Reading nanobody mutations at the surface of a DUF3786 protein

A tryptophan lies on a strand of the DUF3786 domain-containing protein from Dehalococcoides, with hydrophobic neighbours beside it and acidic loops nearby. This patch is the site for the nanobody whose variants are compared here. The structures and effects described all come from computational prediction, and no binding was measured.

Target sequence: MINSGEGFRLPDQRNFELATQRTLELNRSRFLATQDFNKICQNSGAVFQPPFIQLEYFGFKVKVDTRNAAVTSPDTDLSLREEALILHYLLKADRTPVLHEQISFKELPEGANYQPVFYNRVLKGLIALYTADKAKLSLSALSLGGKKTDQADMSFLFQALPRLPLWLVFWQGDDEFPPEGNIIFDRSISHYLDTEAITEICQNLGHRLSQKTP

Starting nanobody sequence: EVQLLESGGGEVQPGGSLRLSCAASGFTFILYYMSWYRQAPGKQREWVSYIRVGGRTKYAESVKGRFTISRDNAKNTLYLQMSSLRAEDTAVYYCAKHKDGGFSGSNNDKLDVWGQGTLVTVKP

The two are predicted to dock like this:
């Protein structure tokens, strides 16, 4: 959607739900048309145990049924957007290894143009959680499978998908500037998700962190 | 190993311009605040400017309006564009990496690594 010539849309709820459902149906059709699920798993880091492809999504176990493209988890309810995103990942994955170069959203294809959208949909809410209660945010991150890392003032590594690390980072600021926050990617990420899907997976992280279950 | 390598220094006439660069390696550049400092002969090192991870900047009063700090995160490079140079700008200029996201004005207690410096000479 971000890479279309249509630009960013601010949908009402009905239009948003219809667009999401159409995307999921398209991804299911493309997934079911594949003839080599072993290659999908090699490329994505998922495991093929026919008739299921198995992978983890933010630490939640996920099964994809190769007979009907159903995406389910015993650990959590997946939204339609999350189901569509997981299928997109499986279809786009190309086995590119982690490149060990951390980049921000601005460095993604067209990322600079869409940075304000990323800030409003993703970063603003995360910074608010950090500002409100750093200890609670930290517990939420750990409970969602985040691993604390030694970067910035507070940071967590999330293995969002098998080949897709994300770093959630915060700076507490100083006497002149308020706190800041970002999500940092490995440069390989565009081999696995397009820029709109990267925004979506980051929104899903923010949503799940705000829901936090002790 | 963290390394900061400054370049772009030289001699210039009053009112002239120079662009300093600082090539960074050995750390994840986009995660850190970066600064320029300078040291004139016989004086203490003084803060010139810093740039936050989000790109917001601050300048010492003596250079405000004449110097522009910037960063190119794709190239891991910090810049200082200097214009309207004056004799009092003559100094060795240093690039500095902060330890974390904190910075309290001209104090450098949050600094981690410094470059070797590059000499800027403004002829009288």
């Amino acid at each position: 959607m971000i890479n279309s010539g249509e630009g960013f849309r601010l949908p009402d709820q009905r239009n948003f739900e219809l667009a999401t459902q159409r995307t999921l149906e398209l991804n299911r059709s493309r997934f079911l048309a594949t003839q080599d699920f072993n290659k999908i798993c090699q490329n994505s880091g998922a495991v093929f145990q026919p008739p299921f492809i198995q992978l983890e999504y933010f630490g939640f176990k996920v099964k994809v049924d190769t007979r009907n493209a159903a995406v389910t988890s015993p650990d959590t309810d997946l939204s339609l957007r999350e189901e569509a995103l997981i299928l997109h990942y499986l279809l786009k994955a190309d086995r590119t290894p982690v490149l060990h170069e951390q980049i921000s959203f601005k460095e993604l294809p067209e990322g600079a143009n869409y940075q304000p959208v990323f800030y409003n949909r993703v970063l603003k809410g995360l910074i608010a959680l950090y500002t409100a209660d750093k200890a609670k945010l930290s517990l939420s991150a750990l409970s969602l499978g985040g691993k604390k890392t030694d970067q910035a003032d507070m940071s967590f590594l999330f293995q969002a998908l098998p080949r897709l690390p994300l770093w959630l980072v915060f700076w507490q600021g100083d006497d002149e500037f308020p706190p800041e926050g970002n999500i940092i990617f490995d440069r390989s990420i565009s081999h696995y998700l397009d820029t709109e899907a990267i925004t979506e997976i980051c929104q899903n992280l923010g949503h799940r962190l705000s829901q936090k279950t002790p | 190993e963290v390394q900061l390598l400054e370049s772009g220094g030289g001699e210039v006439q009053p009112g002239g311009s120079l662009r300093l660069s600082c090539a960074a390696s050995g750390f994840t550049f986009i995660l850190y605040y970066m600064s320029w400092y300078r040291q004139a002969p016989g004086k203490q090192r003084e803060w010139v400017s810093y740039i936050r991870v989000g790109g917001r900047t601050k300048y010492a009063e003596s250079v405000k309006g004449r110097f522009t700090i910037s960063r190119d995160n794709a190239k891991n490079t910090l810049y200082l564009q200097m214009s309207s140079l004056r004799a009092e700008d003559t100094a060795v200029y240093y690039c500095a990496k902060h330890k974390d996201g904190g910075f309290s004005g001209s104090n450098n207690d949050k600094l981690d690594v410094w470059g070797q410096g590059t000499l800027v000479t403004v002829k009288p």

Residues are numbered sequentially along each chain, not by an antibody scheme. In the starting design, the nanobody's L31 in CDR1 and V53 in CDR2 rest against that tryptophan, W171. Its R52 and K58 form salt bridges with target E180 and E176, while CDR3 runs past target D153 and D174. Each design is made from the running best, initially this sequence, and compared with it.

The first design combines L31P, G54R and G101V, and predicted affinity falls. Binder L31 had nestled among target Q151, V169, W171 and I184, with a backbone hydrogen bond to W171. The backbone of binder G54 had bonded to target E180, and G101 had only grazed the target. The variant cannot be placed reliably, so its contacts are unknown. Proline lacks a backbone NH and both glycines gain bulk, so any of the three mutations could be responsible.

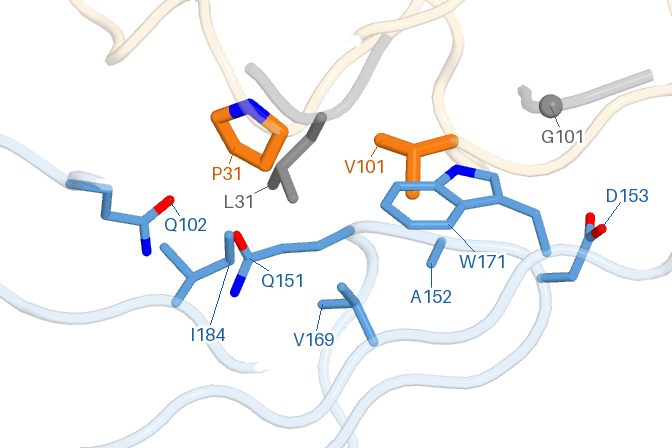
L31P and G101V near target Q151, D153, V169, W171 and I184, with old side chains in gray, new ones in orange and target residues in blue. Throughout, dashed lines are the polar contacts of just the one model drawn; some don't hold up in repeat predictions, and the text doesn't count them.

T28F, in CDR1, is predicted to diminish binding. The threonine had touched target Q102 and hydrogen bonded to it, and no dependable pose emerges with phenylalanine. A large ring with no hydroxyl is plausibly a poor partner for that glutamine.

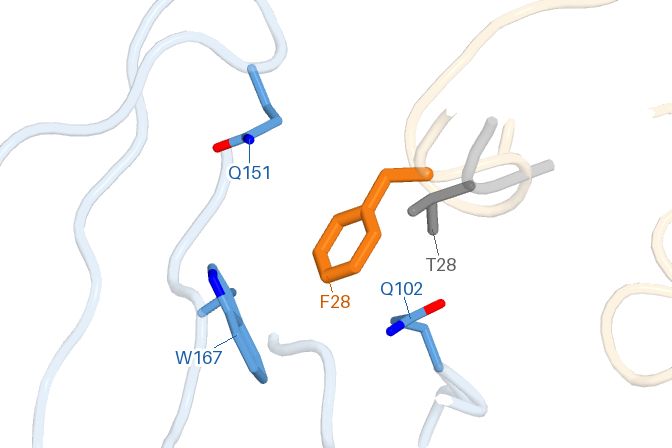
T28F beside target Q102, Q151 and W167.

With D100K, F103P and S104P together in CDR3, predicted affinity rises sharply. Binder D100 had held a negative charge close to target D153, whereas the lysine just brushes A152 and D153. Binder P103 gives up a backbone hydrogen bond to target D174, and P104 makes no lasting contact. Relief of charge repulsion is a likely explanation, and the prolines may stiffen the loop, but their shares cannot be separated. All three mutations enter the running best.

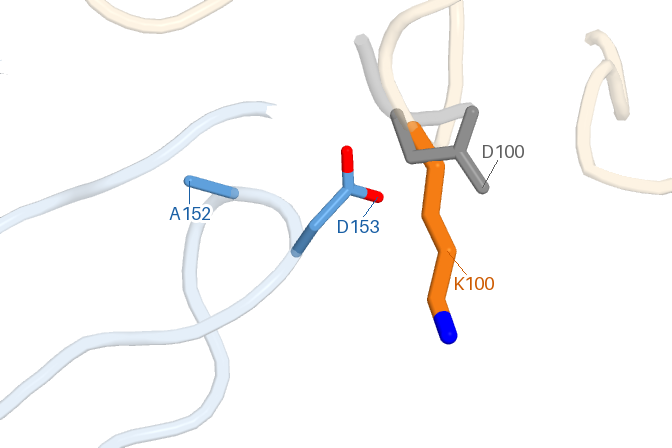
D100K next to target A152 and D153.

I30S, in CDR1, is expected to hurt badly. The isoleucine had lain against target I103 and S104, and the serine variant finds no convincing placement. Serine is small and polar, so it probably leaves this greasy spot uncovered.

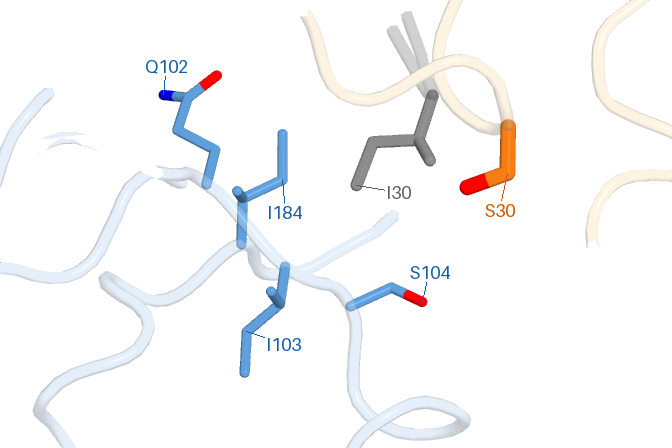
I30S with target Q102, I103, S104 and I184.

At the same position, I30Y makes predicted binding much weaker. The tyrosine reaches target I103, S104 and I184 and hydrogen bonds to the S104 backbone. However, binder T28 loses its packing against target Q102, and binder L31 loses target Q151. The larger ring seems to gain its contacts by unseating its neighbours, which is a reason to inspect the whole loop after a mutation.

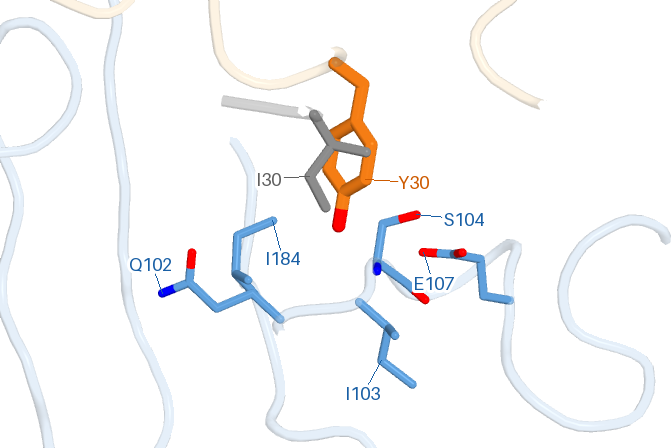
I30Y among target Q102, I103, S104, E107 and I184.

Y50I, in CDR2, is predicted to boost binding. The tyrosine had leaned on target F177, while the isoleucine has no consistent contact. Elsewhere, binder K100 gains a salt bridge with target D150 and the backbone of binder G102 bonds to target D153, although binder R52 lets go of target P178 and E180. The smaller side chain may let the nanobody settle in a way that favors CDR3. Y50I is carried forward.

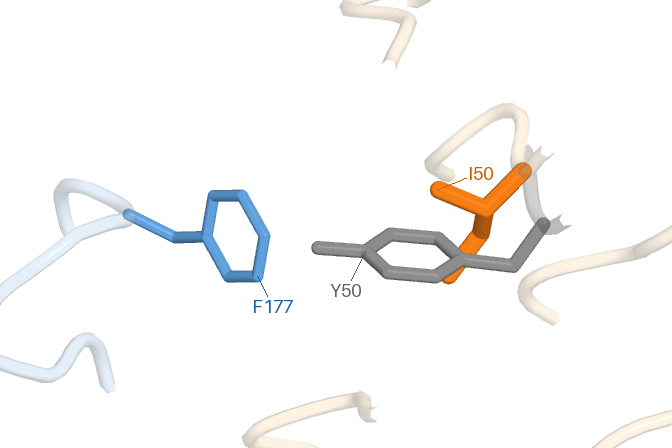
Y50I alongside target F177.

Pairing G54N with R56Y leaves predicted affinity about the same. Binder N54 keeps the backbone hydrogen bond to target E180 and adds a side-chain bond and packing there, and binder Y33 also settles against E180. Binder Y56 loses the arginine's contact with target P178. The gains and the loss may cancel, or neither may matter much. The running best is unchanged.

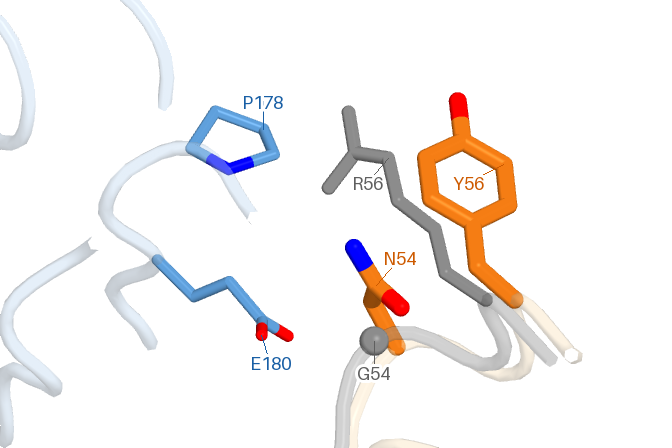
G54N and R56Y with target P178 and E180.

The next design carries L31F, G101W and P104L, and predicted affinity falls steeply. Binder L31 had fitted against target Q151, W171 and I184, while G101 and P104 had only skimmed the surface. There is no trustworthy pose to show the replacements. All three add bulk, so crowding, perhaps around W171, is a reasonable guess.

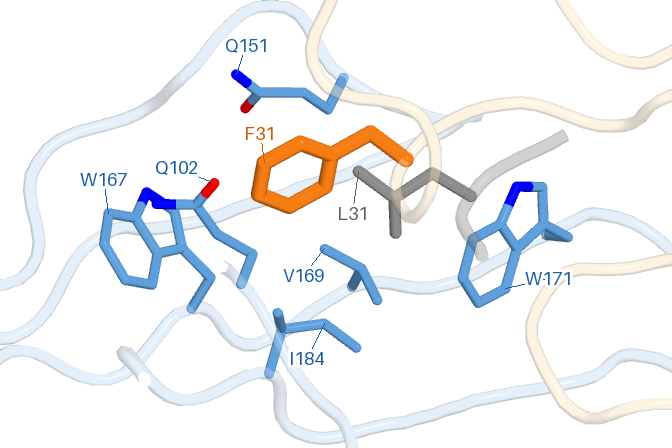
L31F amid target Q102, Q151, W167, V169, W171 and I184.

Together, I30M, R56P and G102N are predicted to diminish binding greatly. Binder M30 keeps the isoleucine's target partners and adds Q102, and binder position 56 trades target P178 for F177. Binder N102 lacks the glycine's backbone bond to target D153 and makes no stable contact. That loss, a more flexible side chain at 30 or a proline constraint in CDR2 could each contribute.

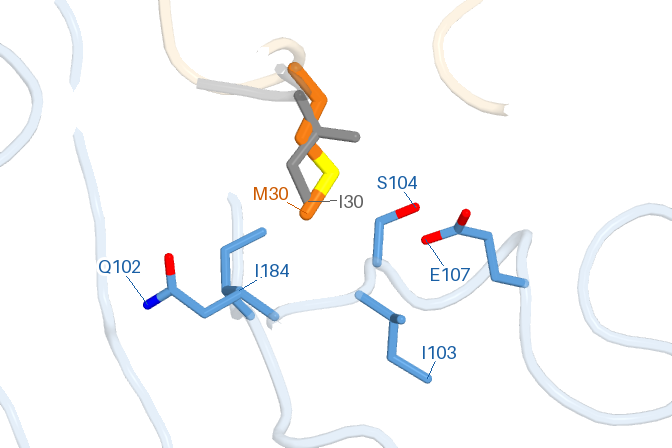
I30M with target Q102, I103, S104, E107 and I184.

For Y33K, R56Y and K100L, predicted binding is far weaker. Binder Y33 had touched target W171 and hydrogen bonded to E180, binder R56 had met target P178, and binder K100 had paired with target D150. The new complex is too uncertain to read. Leucine cannot form a salt bridge and lysine offers the tryptophan no ring, which makes both mutations suspects.

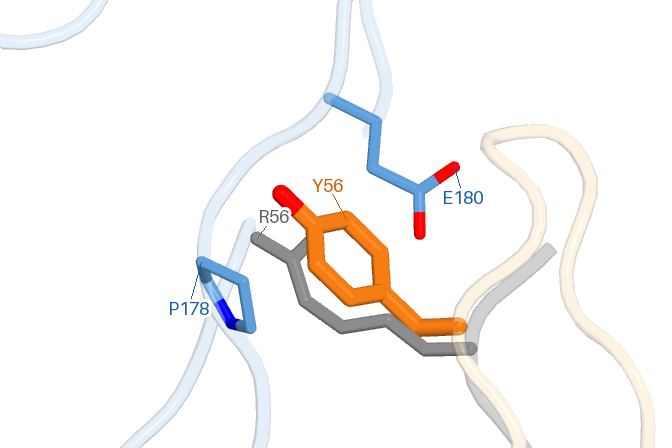
R56Y near target P178 and E180.

G102S with P104Y makes little difference to predicted binding. Binder S102 retains the backbone bond to target D153 and adds hydrogen bonds to D153 and to the backbones of Q172 and G173. Binder Y104 lies against target Q172 and bonds to it, where proline had only glancing contacts. New hydrogen bonds on an exposed surface may merely repay the cost of displacing water. Neither mutation is kept.

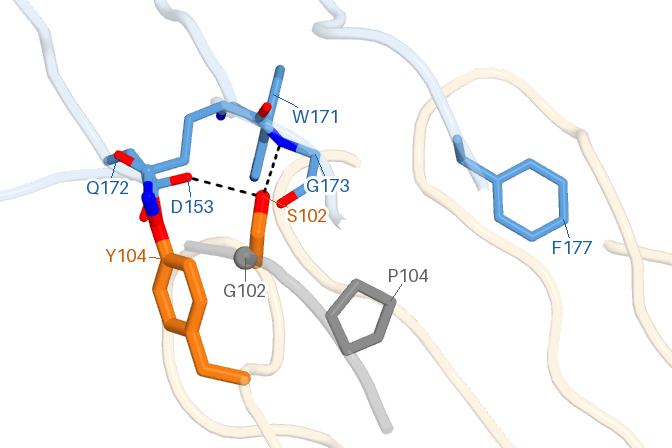
G102S and P104Y with target D153, W171, Q172, G173 and F177.

G101N alone is expected to hurt. The glycine had lightly touched target A152, D153 and W171. The asparagine hydrogen bonds to D153, but binder G102 loses its backbone bond to that same residue. New contacts from binder K100 to target W171 and from binder P103 to target F177 apparently do not compensate. A side chain here may push CDR3 into a less favorable shape.

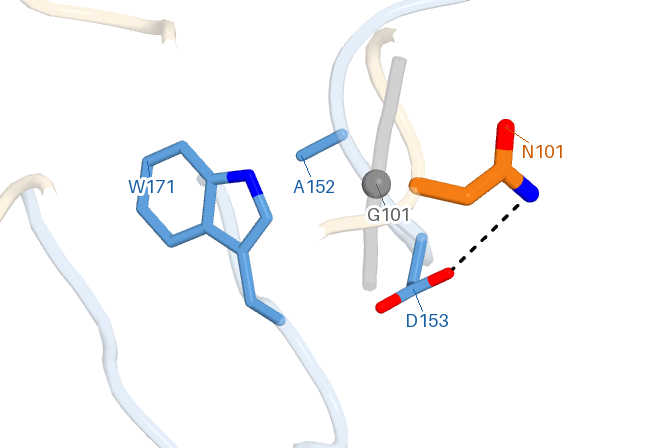
G101N beside target A152, D153 and W171.

With G102I, predicted affinity falls a long way. The backbone hydrogen bond to target D153 gives way to a faint touch, although binder K100 gains contact with target A152. A branched, nonpolar side chain probably suits neither this acidic surface nor the backbone geometry that the bond requires.

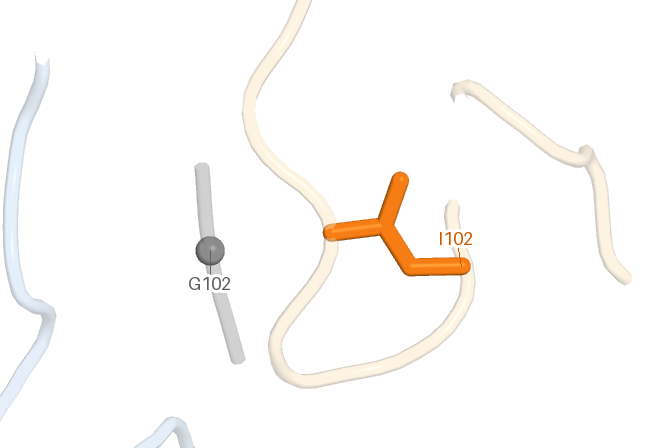
G102I, with the old binder laid onto the new pose and no target residue near enough to draw.

Combining I30S and R56L gives much weaker predicted binding. Binder I30 had covered target I103, S104 and I184, and binder R56 had rested on target P178. The variant has no reliable pose. Since I30S alone was very damaging in an earlier background, it may suffice to explain this result, leaving the effect of R56L unknown.

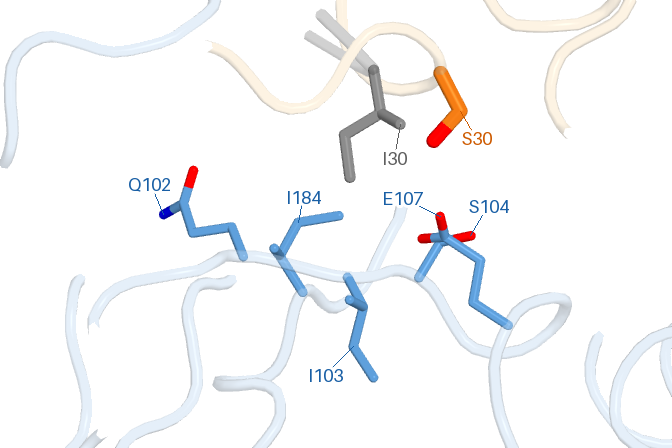
I30S near target Q102, I103, S104, E107 and I184.

Y33H together with G102N is expected to help. Binder H33 stays against target W171 but drops the tyrosine's hydrogen bond to E180. Binder N102 preserves the backbone bond to target D153 and adds bonds to D174 and the Q172 backbone. Further off, binder I50 meets target F177, R52 regains its salt bridge with target E180, and binder K110 forms one with target D174. Neither mutation is isolated here, and G102N made no stable contact alongside I30M and R56P, so its role appears to depend on context. This design becomes the running best.

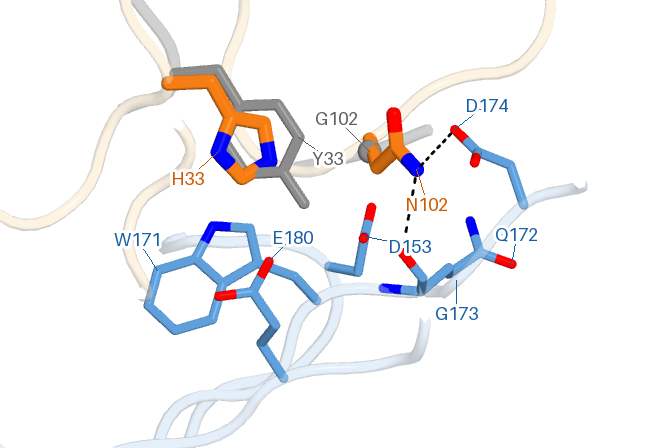
G102N and Y33H with target D153, W171, Q172, G173, D174 and E180.

When R52K and K100T are introduced, predicted affinity falls sharply. Binder K52 still touches target F177 but pairs with D174 instead of E180, which binder R56 takes up. Binder T100 loses the salt bridge to target D150. The nanobody also loses the I50 contact and the backbone bonds from G54 and N102. Either mutation could drive the decline, but keeping a positive charge at 52 evidently does not guarantee keeping its partner.

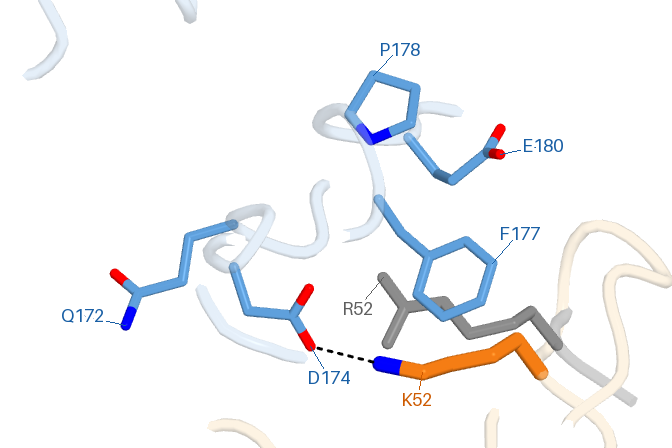
R52K among target Q172, D174, F177, P178 and E180.

The best design overall carries Y33H, Y50I, D100K, G102N, F103P and S104P, and its predicted binding is far stronger than that of the start, with a confidently modelled interface.

Final nanobody sequence: EVQLLESGGGEVQPGGSLRLSCAASGFTFILYHMSWYRQAPGKQREWVSIIRVGGRTKYAESVKGRFTISRDNAKNTLYLQMSSLRAEDTAVYYCAKHKKGNPPGSNNDKLDVWGQGTLVTVKP

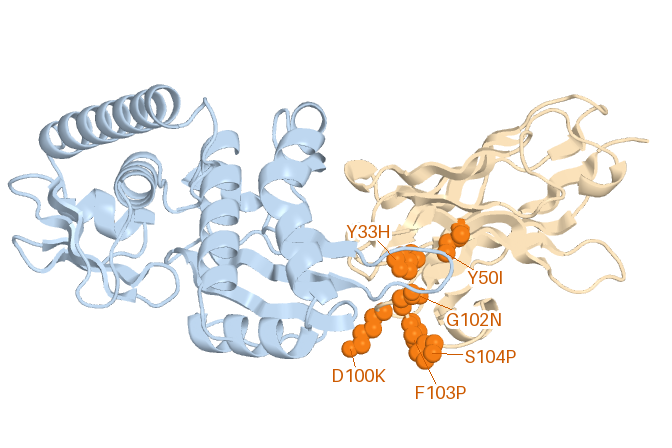
The whole final complex, with the target in pale blue, the binder in pale orange and the side chains that differ from the start as orange spheres.

Against this target, the predictions favor a closely fitted hydrophobic centre. Medium-sized aliphatic residues at binder positions 30 and 31 cover target I103, I184 and W171, supported by binder V53 and a ring at 33. A small hydrogen-bonding residue at binder 28 suits target Q102, and isoleucine is preferred to tyrosine at binder 50.

Around that centre, they favor positive and polar groups facing the target's acids: binder R52 for E180, K100 for D150 and K110 for D174. In CDR3, the favored arrangement has glycine at 101, a compact polar residue at 102 that keeps the backbone bond to target D153, and prolines at 103 and 104, whose separate value is untested. The predictions argue against a negative charge at binder 100, a bulky ring at 28, serine or tyrosine at 30 and a branched hydrophobe at 102. Added contacts deserve caution whenever they come at the expense of those made by neighbouring residues.